# Fitting a helical minibinder to a response regulator

The starting design is a 71-residue minibinder with three helices, and it has no reliably predicted way of sitting on its target, a response regulator. Every structure and binding effect described here is computed, not measured.

Target sequence: MISRNCLVIEDDQDFRDLLCIILIGMGFVPHTETTGTAGLRAAGTLDLALITLDLGPPDLNGLDVARQIRAHSKAPILIISAWAEPGDELKGVASGADAYLTKPFRPHMLRELVQRLCPSEPLYAPPARTEDTSTGSSAEPRSPRCRRQGRS

Starting binder: MKSKEEYKKAIKKLQKRIKRRLKELSPKQRKFVKRIYEKGEEMLPPKGIEELKKLYEALEIVSEIIDELLR

Each mutant is built from the best design so far and compared with it.

## Binder helix 1

The first mutant changes the binder by Q15E, and what follows is better predicted binding. The binder now settles into a defined position, yet its new Glu15, in helix 1, makes no lasting contact with the target. Contacts at this position therefore don't explain the gain. Q15E is carried forward.

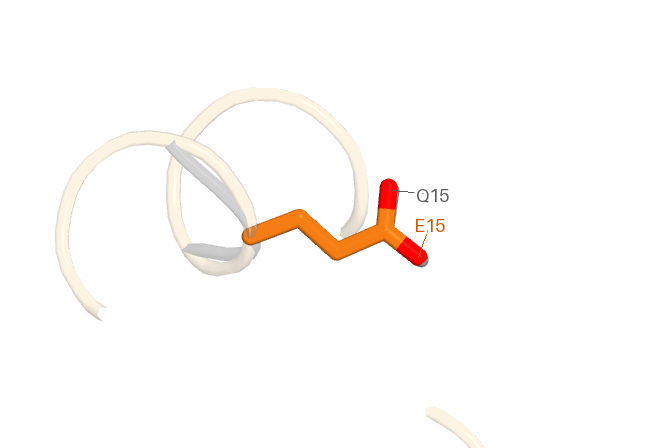
Q15E, with the old binder laid onto the new pose, the old side chain gray and the new one orange; target residues, blue in close-ups, are too distant to appear. Only one of the repeated predictions is pictured each time, with dashes for its possible hydrogen bonds; the discussion ignores those that don't recur across predictions.

## Binder helix 3 and the target's arginines

With E60K, the binder is predicted to grip the target worse. Its Glu60, in helix 3, rests against target Arg106, and with lysine there the binder's placement becomes uncertain. A positive side chain beside an arginine probably brings repulsion, so Glu60 stays.

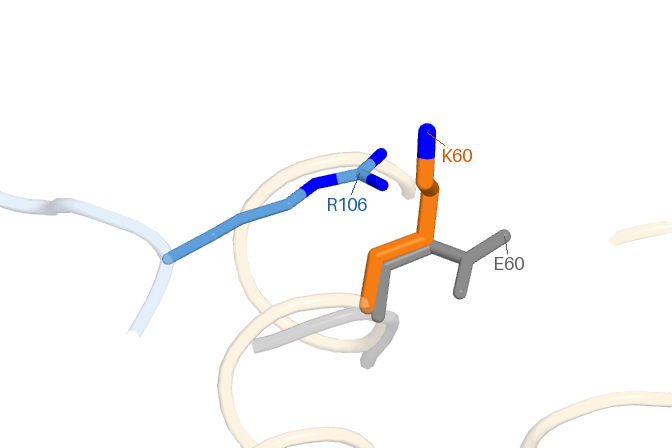
E60K beside target Arg106, with the mutant laid onto the earlier design's pose.

The mutant combining E24K, E60K and E68L is expected to bind more loosely than the best design so far. Binder Glu24, in helix 1, has no regular partner, but Glu68 lies against target Ile22 and Pro107 and forms a salt bridge with Arg111. The mutant has no dependable pose. Losing acids that face arginines is a plausible cause, though the mutations can't be judged separately.

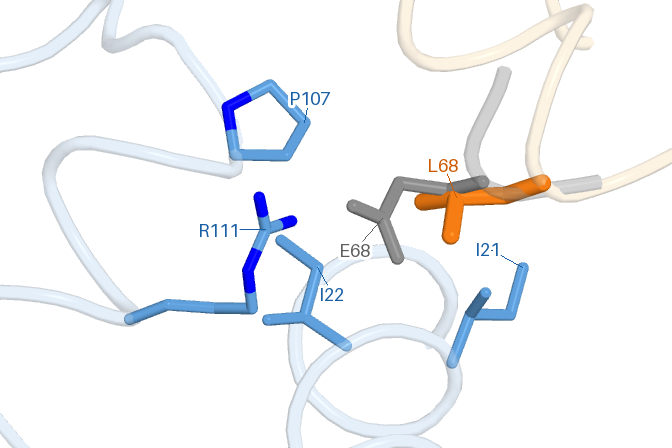
E68L among target Ile21, Ile22, Pro107 and Arg111.

Engineered into the best design so far, E60G, D67Q and E68R loosen predicted binding sharply, leaving no clear docking position. Binder Asp67 has no steady contact to lose. Glycine, however, removes the side chain that meets target Arg106 and tends to destabilize helices, while Arg68 puts a positive charge where target Arg111 had an acidic partner. Either could contribute.

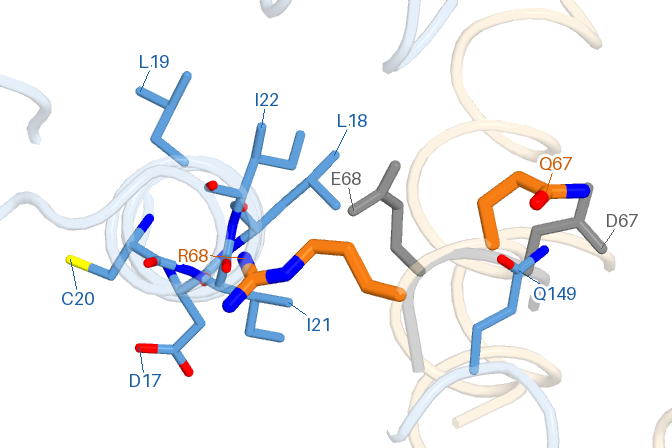
E68R and D67Q laid onto the earlier design's pose, with target residues including Leu18, Ile21 and Ile22.

## Binder helix 2 and the following loop

Think of I36M, I49K and E51G together as a large upgrade to predicted binding. Binder Met36, in helix 2, lies against target Asp14 and Phe15, just as isoleucine did. Loop positions 49 and 51 make no sustained contact before or after.

The interface shifts elsewhere: binder Met43 now meets target Phe15 and binder Leu44 reaches target Pro104, while binder Phe32 and Glu60 stop pressing against target Ile21 and Arg106, respectively. Flexible methionine, or a glycine in the loop, may let helix 2 settle better on the nonpolar surface, but no single mutation can take the credit. All three are carried forward.

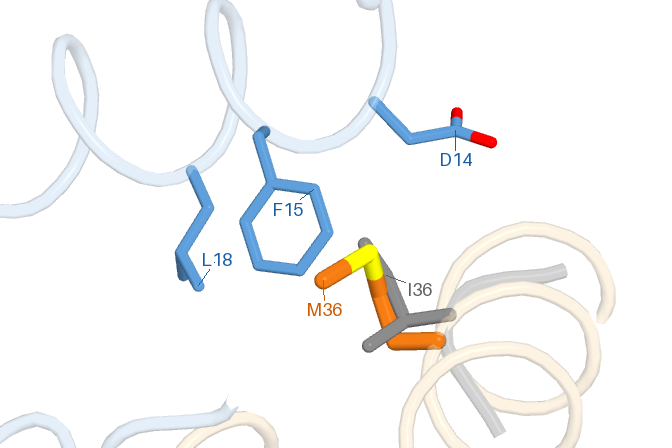
I36M beside target Asp14, Phe15 and Leu18.

## The shared face of helices 2 and 3

Under M36S, I65T and E68R, computed affinity drops steeply, and the binder loses its defined placement. Its Met36 had covered target Asp14 and Phe15, and its Ile65 had sat against target Leu18 and Pro107. Smaller, polar replacements probably fill those spaces poorly, and the charge reversal at 68 also removes the acid paired with target Arg111.

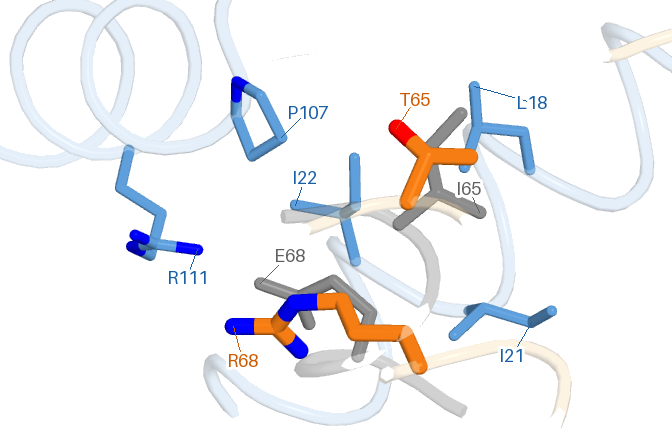
E68R and I65T with target Leu18, Ile21, Ile22, Pro107 and Arg111.

The binder is next changed by K39N, E64V and E68F, and predicted binding is badly impaired. All three original residues form salt bridges: binder Lys39 with target Asp12 and Asp14, binder Glu64 with target Arg106, and binder Glu68 with target Arg111. Glu64 also hydrogen-bonds to the backbone and side chain of target His108. The replacements are all uncharged, which may be why no convincing pose emerges.

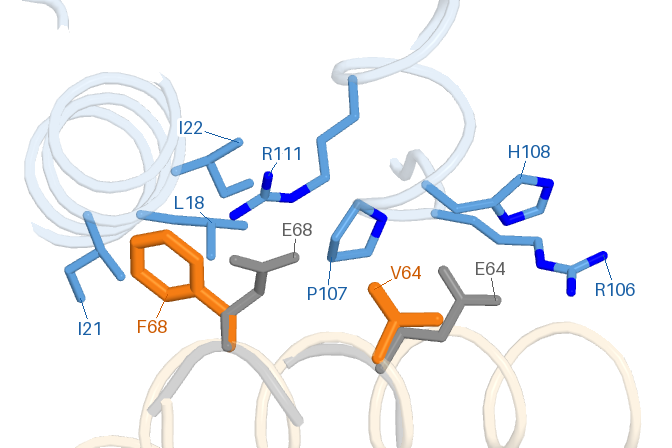
E68F and E64V laid onto the earlier design's pose, near target Ile22, Arg106, His108 and Arg111.

With E64P alone, the modelled grip is far worse and the docking uncertain. Binder Glu64 had nestled along target Arg106, Pro107 and His108, and proline can reproduce neither its salt bridge nor its side-chain hydrogen bonds. Proline also lacks the backbone NH that a helix relies on, so distortion of helix 3 may add to the loss.

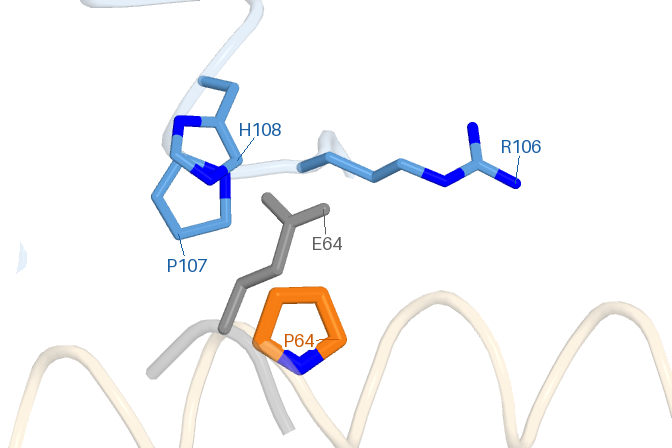
E64P facing target Arg106, Pro107 and His108.

The M43V, E60A and I61P mutant is predicted to be much looser than the best design so far, with no settled position. Binder Met43 had touched target Phe15, Lys103 and Pro104, binder Glu60 had paired with target Arg106, and binder Ile61 had lain along the target loop from Pro104 to Arg106. Shorter side chains and a helical proline probably weaken the hold on that loop from both helices.

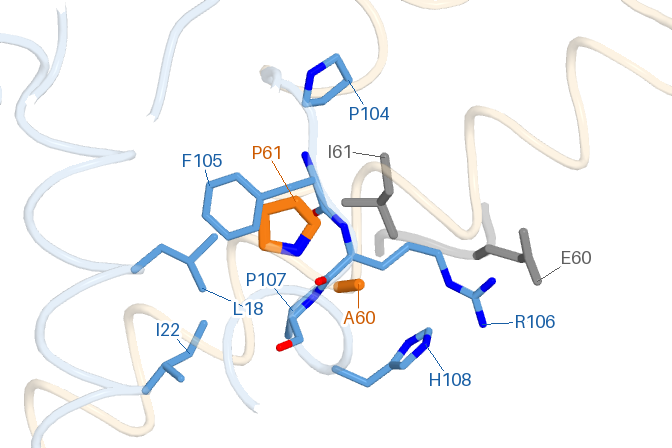
I61P and E60A laid onto the earlier design's pose, with target residues including Pro104, Phe105 and Arg106.

Introducing K39I, L69S and R71E greatly loosens computed binding, and the pose becomes unreliable. Binder Leu69 only grazes target Ile21. Binder Arg71 sits against the like-charged target Arg111, so an acid there looks helpful on paper. Isoleucine at 39, though, gives up the salt bridges to target Asp12 and Asp14. That is a plausible cause, but the effect of R71E itself remains unknown.

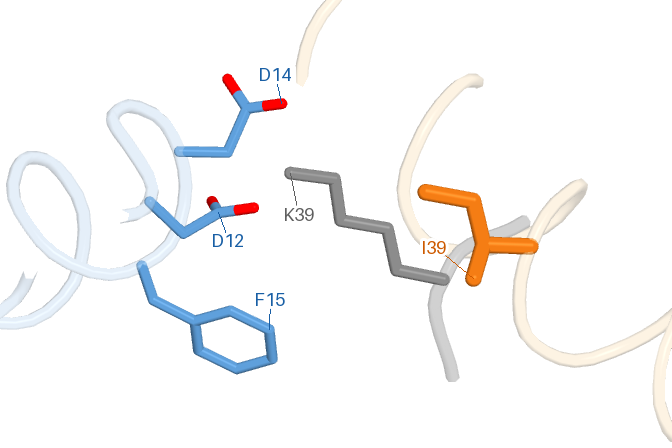
K39I laid onto the earlier design's pose, beside target Asp12, Asp14 and Phe15.

Think of E68L by itself as a downgrade to predicted binding. The binder keeps a defined pose, with Leu68 against target Ile21 and Ile22, but this position loses its contact with Pro107 and its salt bridge to Arg111. Elsewhere, binder Lys39 gains contact with target Phe15, and the charges of binder Arg71 and target Arg111 are no longer close. Even so, the glutamate appears to be worth more than these gains, and it stays.

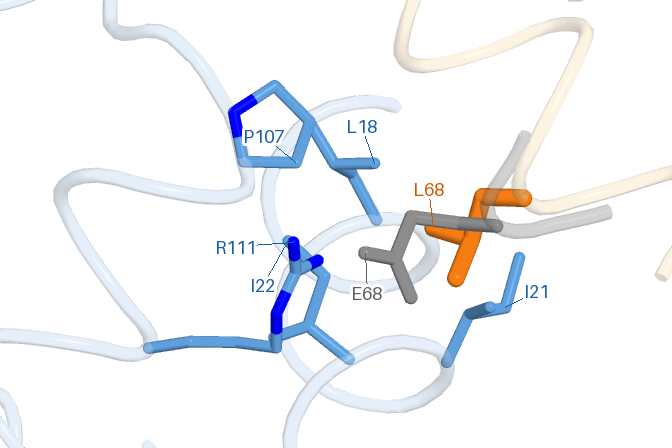
E68L with target Leu18, Ile21, Ile22, Pro107 and Arg111.

## The target surface from Lys103 to Arg111

Under K16A, S26T and G40V, predicted affinity moves upward. Binder positions 16, in helix 1, and 26, in a loop, have no persistent target contact in either form. In helix 2, Gly40 only brushes target Pro104, whereas Val40 sits properly against it. Binder Glu60 also regains close packing with target Arg106.

Filling the gap beside a proline ring with a small hydrophobic group is the likeliest explanation, although this mutant alone can't separate the three mutations. All are carried forward.

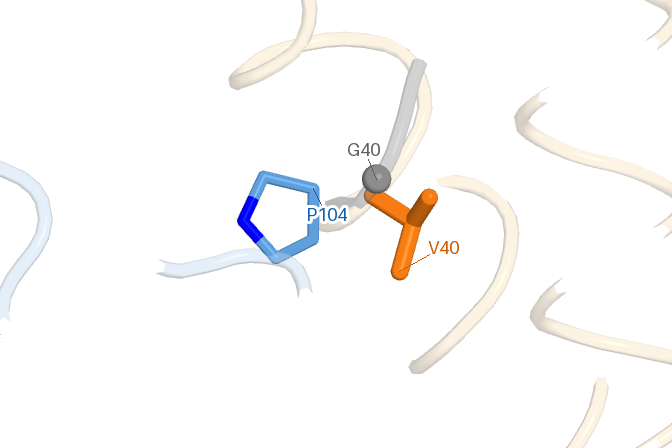
G40V next to target Pro104.

Change the binder by M43W, and what follows is weaker predicted binding. Trp43, in helix 2, touches the same target residues as methionine did (Phe15, Lys103 and Pro104), and binder Phe32 even picks up target Ile21. The contacts don't explain the loss. Perhaps a large, rigid ring fits this spot less comfortably than a flexible chain.

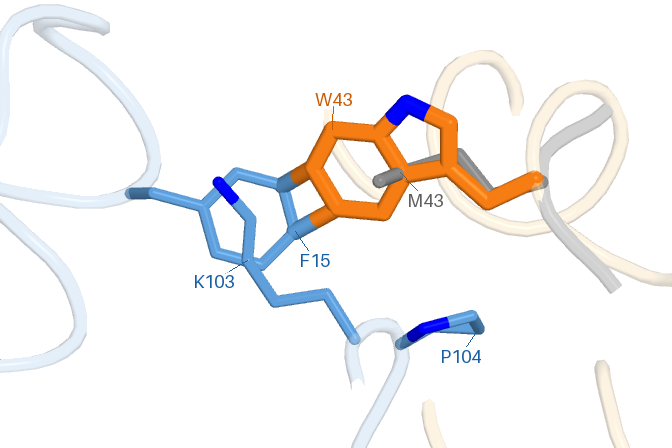
M43W with target Phe15, Lys103 and Pro104, the old binder laid onto the new pose.

With V40A, E64L and E68A, the binder is expected to hold the target far less well, and it can't be placed with any certainty. Alanine at 40 offers less surface to target Pro104. The other mutations strip helix 3 of polar links to target Arg106, His108 and Arg111. Alanine and leucine both favor helices, so lost interactions seem a likelier cause than a broken helix.

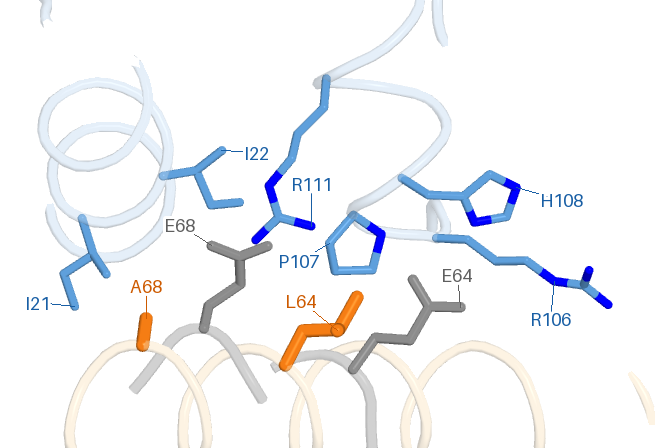
E64L and E68A with target Ile21, Ile22, Arg106, Pro107, His108 and Arg111.

The single mutant M43V is computed to bind far more loosely than the best design so far. Binder Val43 still meets target Pro104 but no longer reaches Phe15 or Lys103, and the neighboring binder Leu44 loses Pro104 too. Taken with the tryptophan result, this suggests that hydrophobicity isn't enough at 43: the site seems to need methionine's reach and slim, adaptable shape.

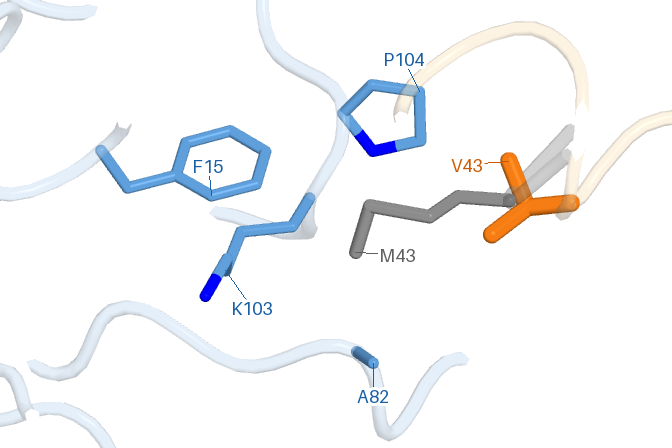
M43V among target Phe15, Ala82, Lys103 and Pro104.

Built into the best design so far, E64Q leaves predicted binding about the same. Binder Gln64 keeps contact with target Arg106 and Pro107 and the hydrogen bond to the His108 backbone, while losing the salt bridge and the other His108 contacts. Target Arg106 also pairs with binder Glu57 in place of Glu60.

The charge at 64 thus looks dispensable, perhaps because glutamine preserves the shape and the backbone bond while another acid serves the arginine. With no clear gain, Glu64 is retained.

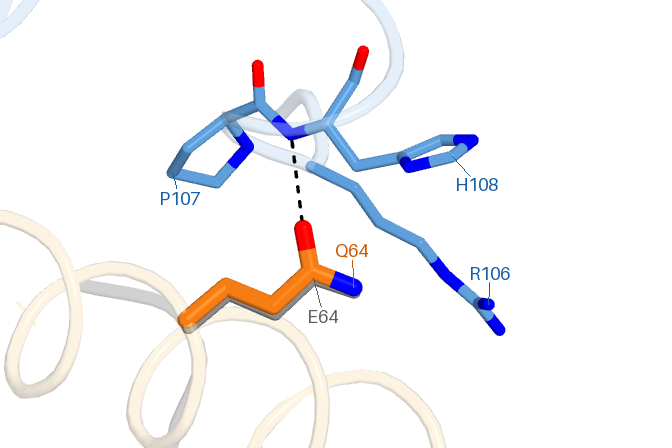
E64Q facing target Arg106, Pro107 and His108.

Think of P27G, E60K and L69F as a major downgrade to modelled binding, with no trustworthy pose. Binder Pro27, at the start of helix 2, has no stable target contact, and Leu69 only skims target Ile21. Binder Glu60 both lies against target Arg106 and pairs with its charge, so repulsion by lysine is again a suspect. Added flexibility at 27 or bulk at 69 could also matter.

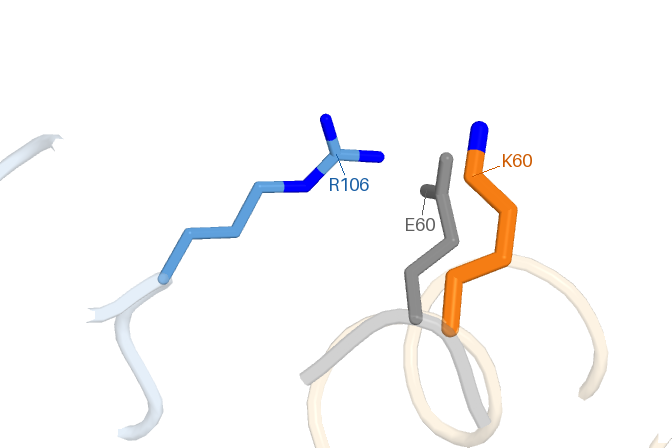
E60K next to target Arg106.

Under E68R alone, predicted affinity falls a long way, and the binder no longer docks in a defined manner. Its Glu68 had rested on target Ile22 and Pro107 while bridging to Arg111. Leucine here cost less and kept a pose, which fits the idea that removing the attraction hurts and replacing it with repulsion hurts more.

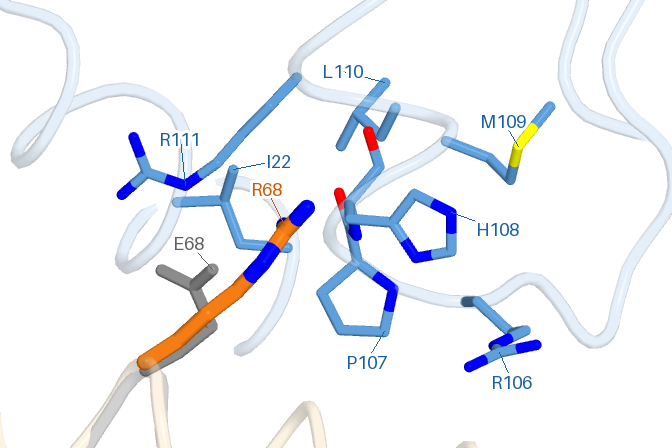
E68R laid onto the earlier design's pose, with target residues including Ile22, Pro107 and Arg111.

The binder is changed by V40G, and predicted binding weakens. Gly40 is left with only glancing contact to target Pro104, and binder Glu60 loses its packing against target Arg106. Because K16A and S26T are still present, this reversal isolates a contribution from valine, probably through filling the space beside the proline. Val40 stays.

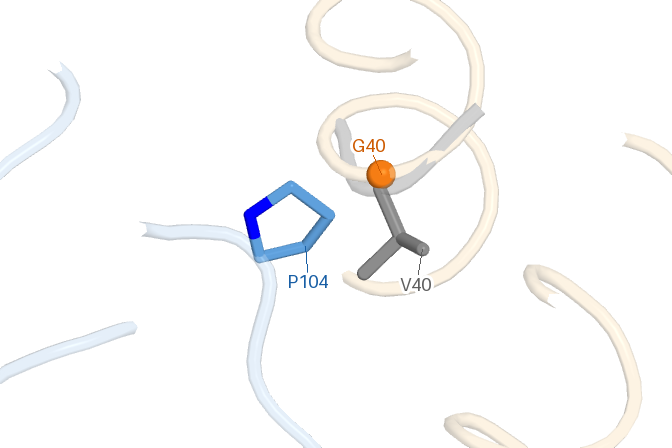
V40G beside target Pro104, with the old binder laid onto the new pose.

## The whole interface

The best design overall carries Q15E, K16A, S26T, I36M, G40V, I49K and E51G. It is predicted to bind far better than the start, with helices 2 and 3 in a well-defined position on the target.

Final binder: MKSKEEYKKAIKKLEARIKRRLKELTPKQRKFVKRMYEKVEEMLPPKGKEGLKKLYEALEIVSEIIDELLR

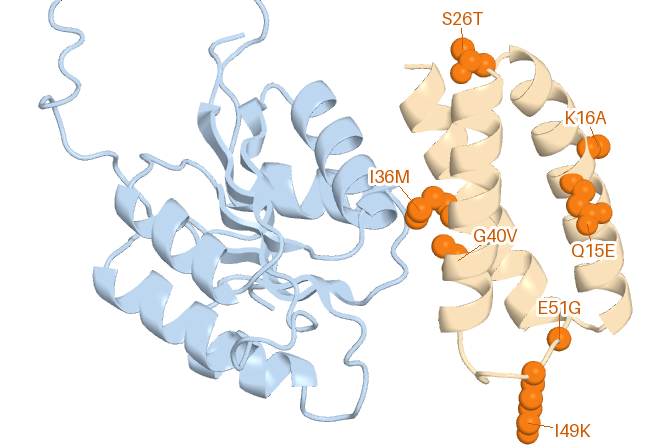
The final complex, with the target pale blue, the binder pale orange and side chains that differ from the start as orange spheres.

The predictions favor a nonpolar center with matched charges around it. In the center, binder position 43 does best with long, flexible methionine spanning target Phe15, Lys103 and Pro104, and position 40 with a compact hydrophobe such as valine against Pro104. Binder Phe32, Met36, Leu44, Ile61 and Ile65 complete the cover over target Phe15, Leu18 and the Pro104 to Pro107 stretch, though none is tested alone.

At the edges, the predictions favor acids at binder positions 60 and 68, facing target Arg106 and Arg111. Binder position 64 accepts glutamate or glutamine, both of which hydrogen-bond to the backbone of target His108. On the acidic side, binder Arg35 pairs with target Asp14, and binder Lys39 with target Asp12 and Asp14, although their individual worth is less certain.

For predicted binding, the things to avoid are positive charge at binder positions 60 and 68, trading the acid at 68 for leucine, proline within helix 3, glycine at 40, and either a short branched side chain or a bulky ring at 43.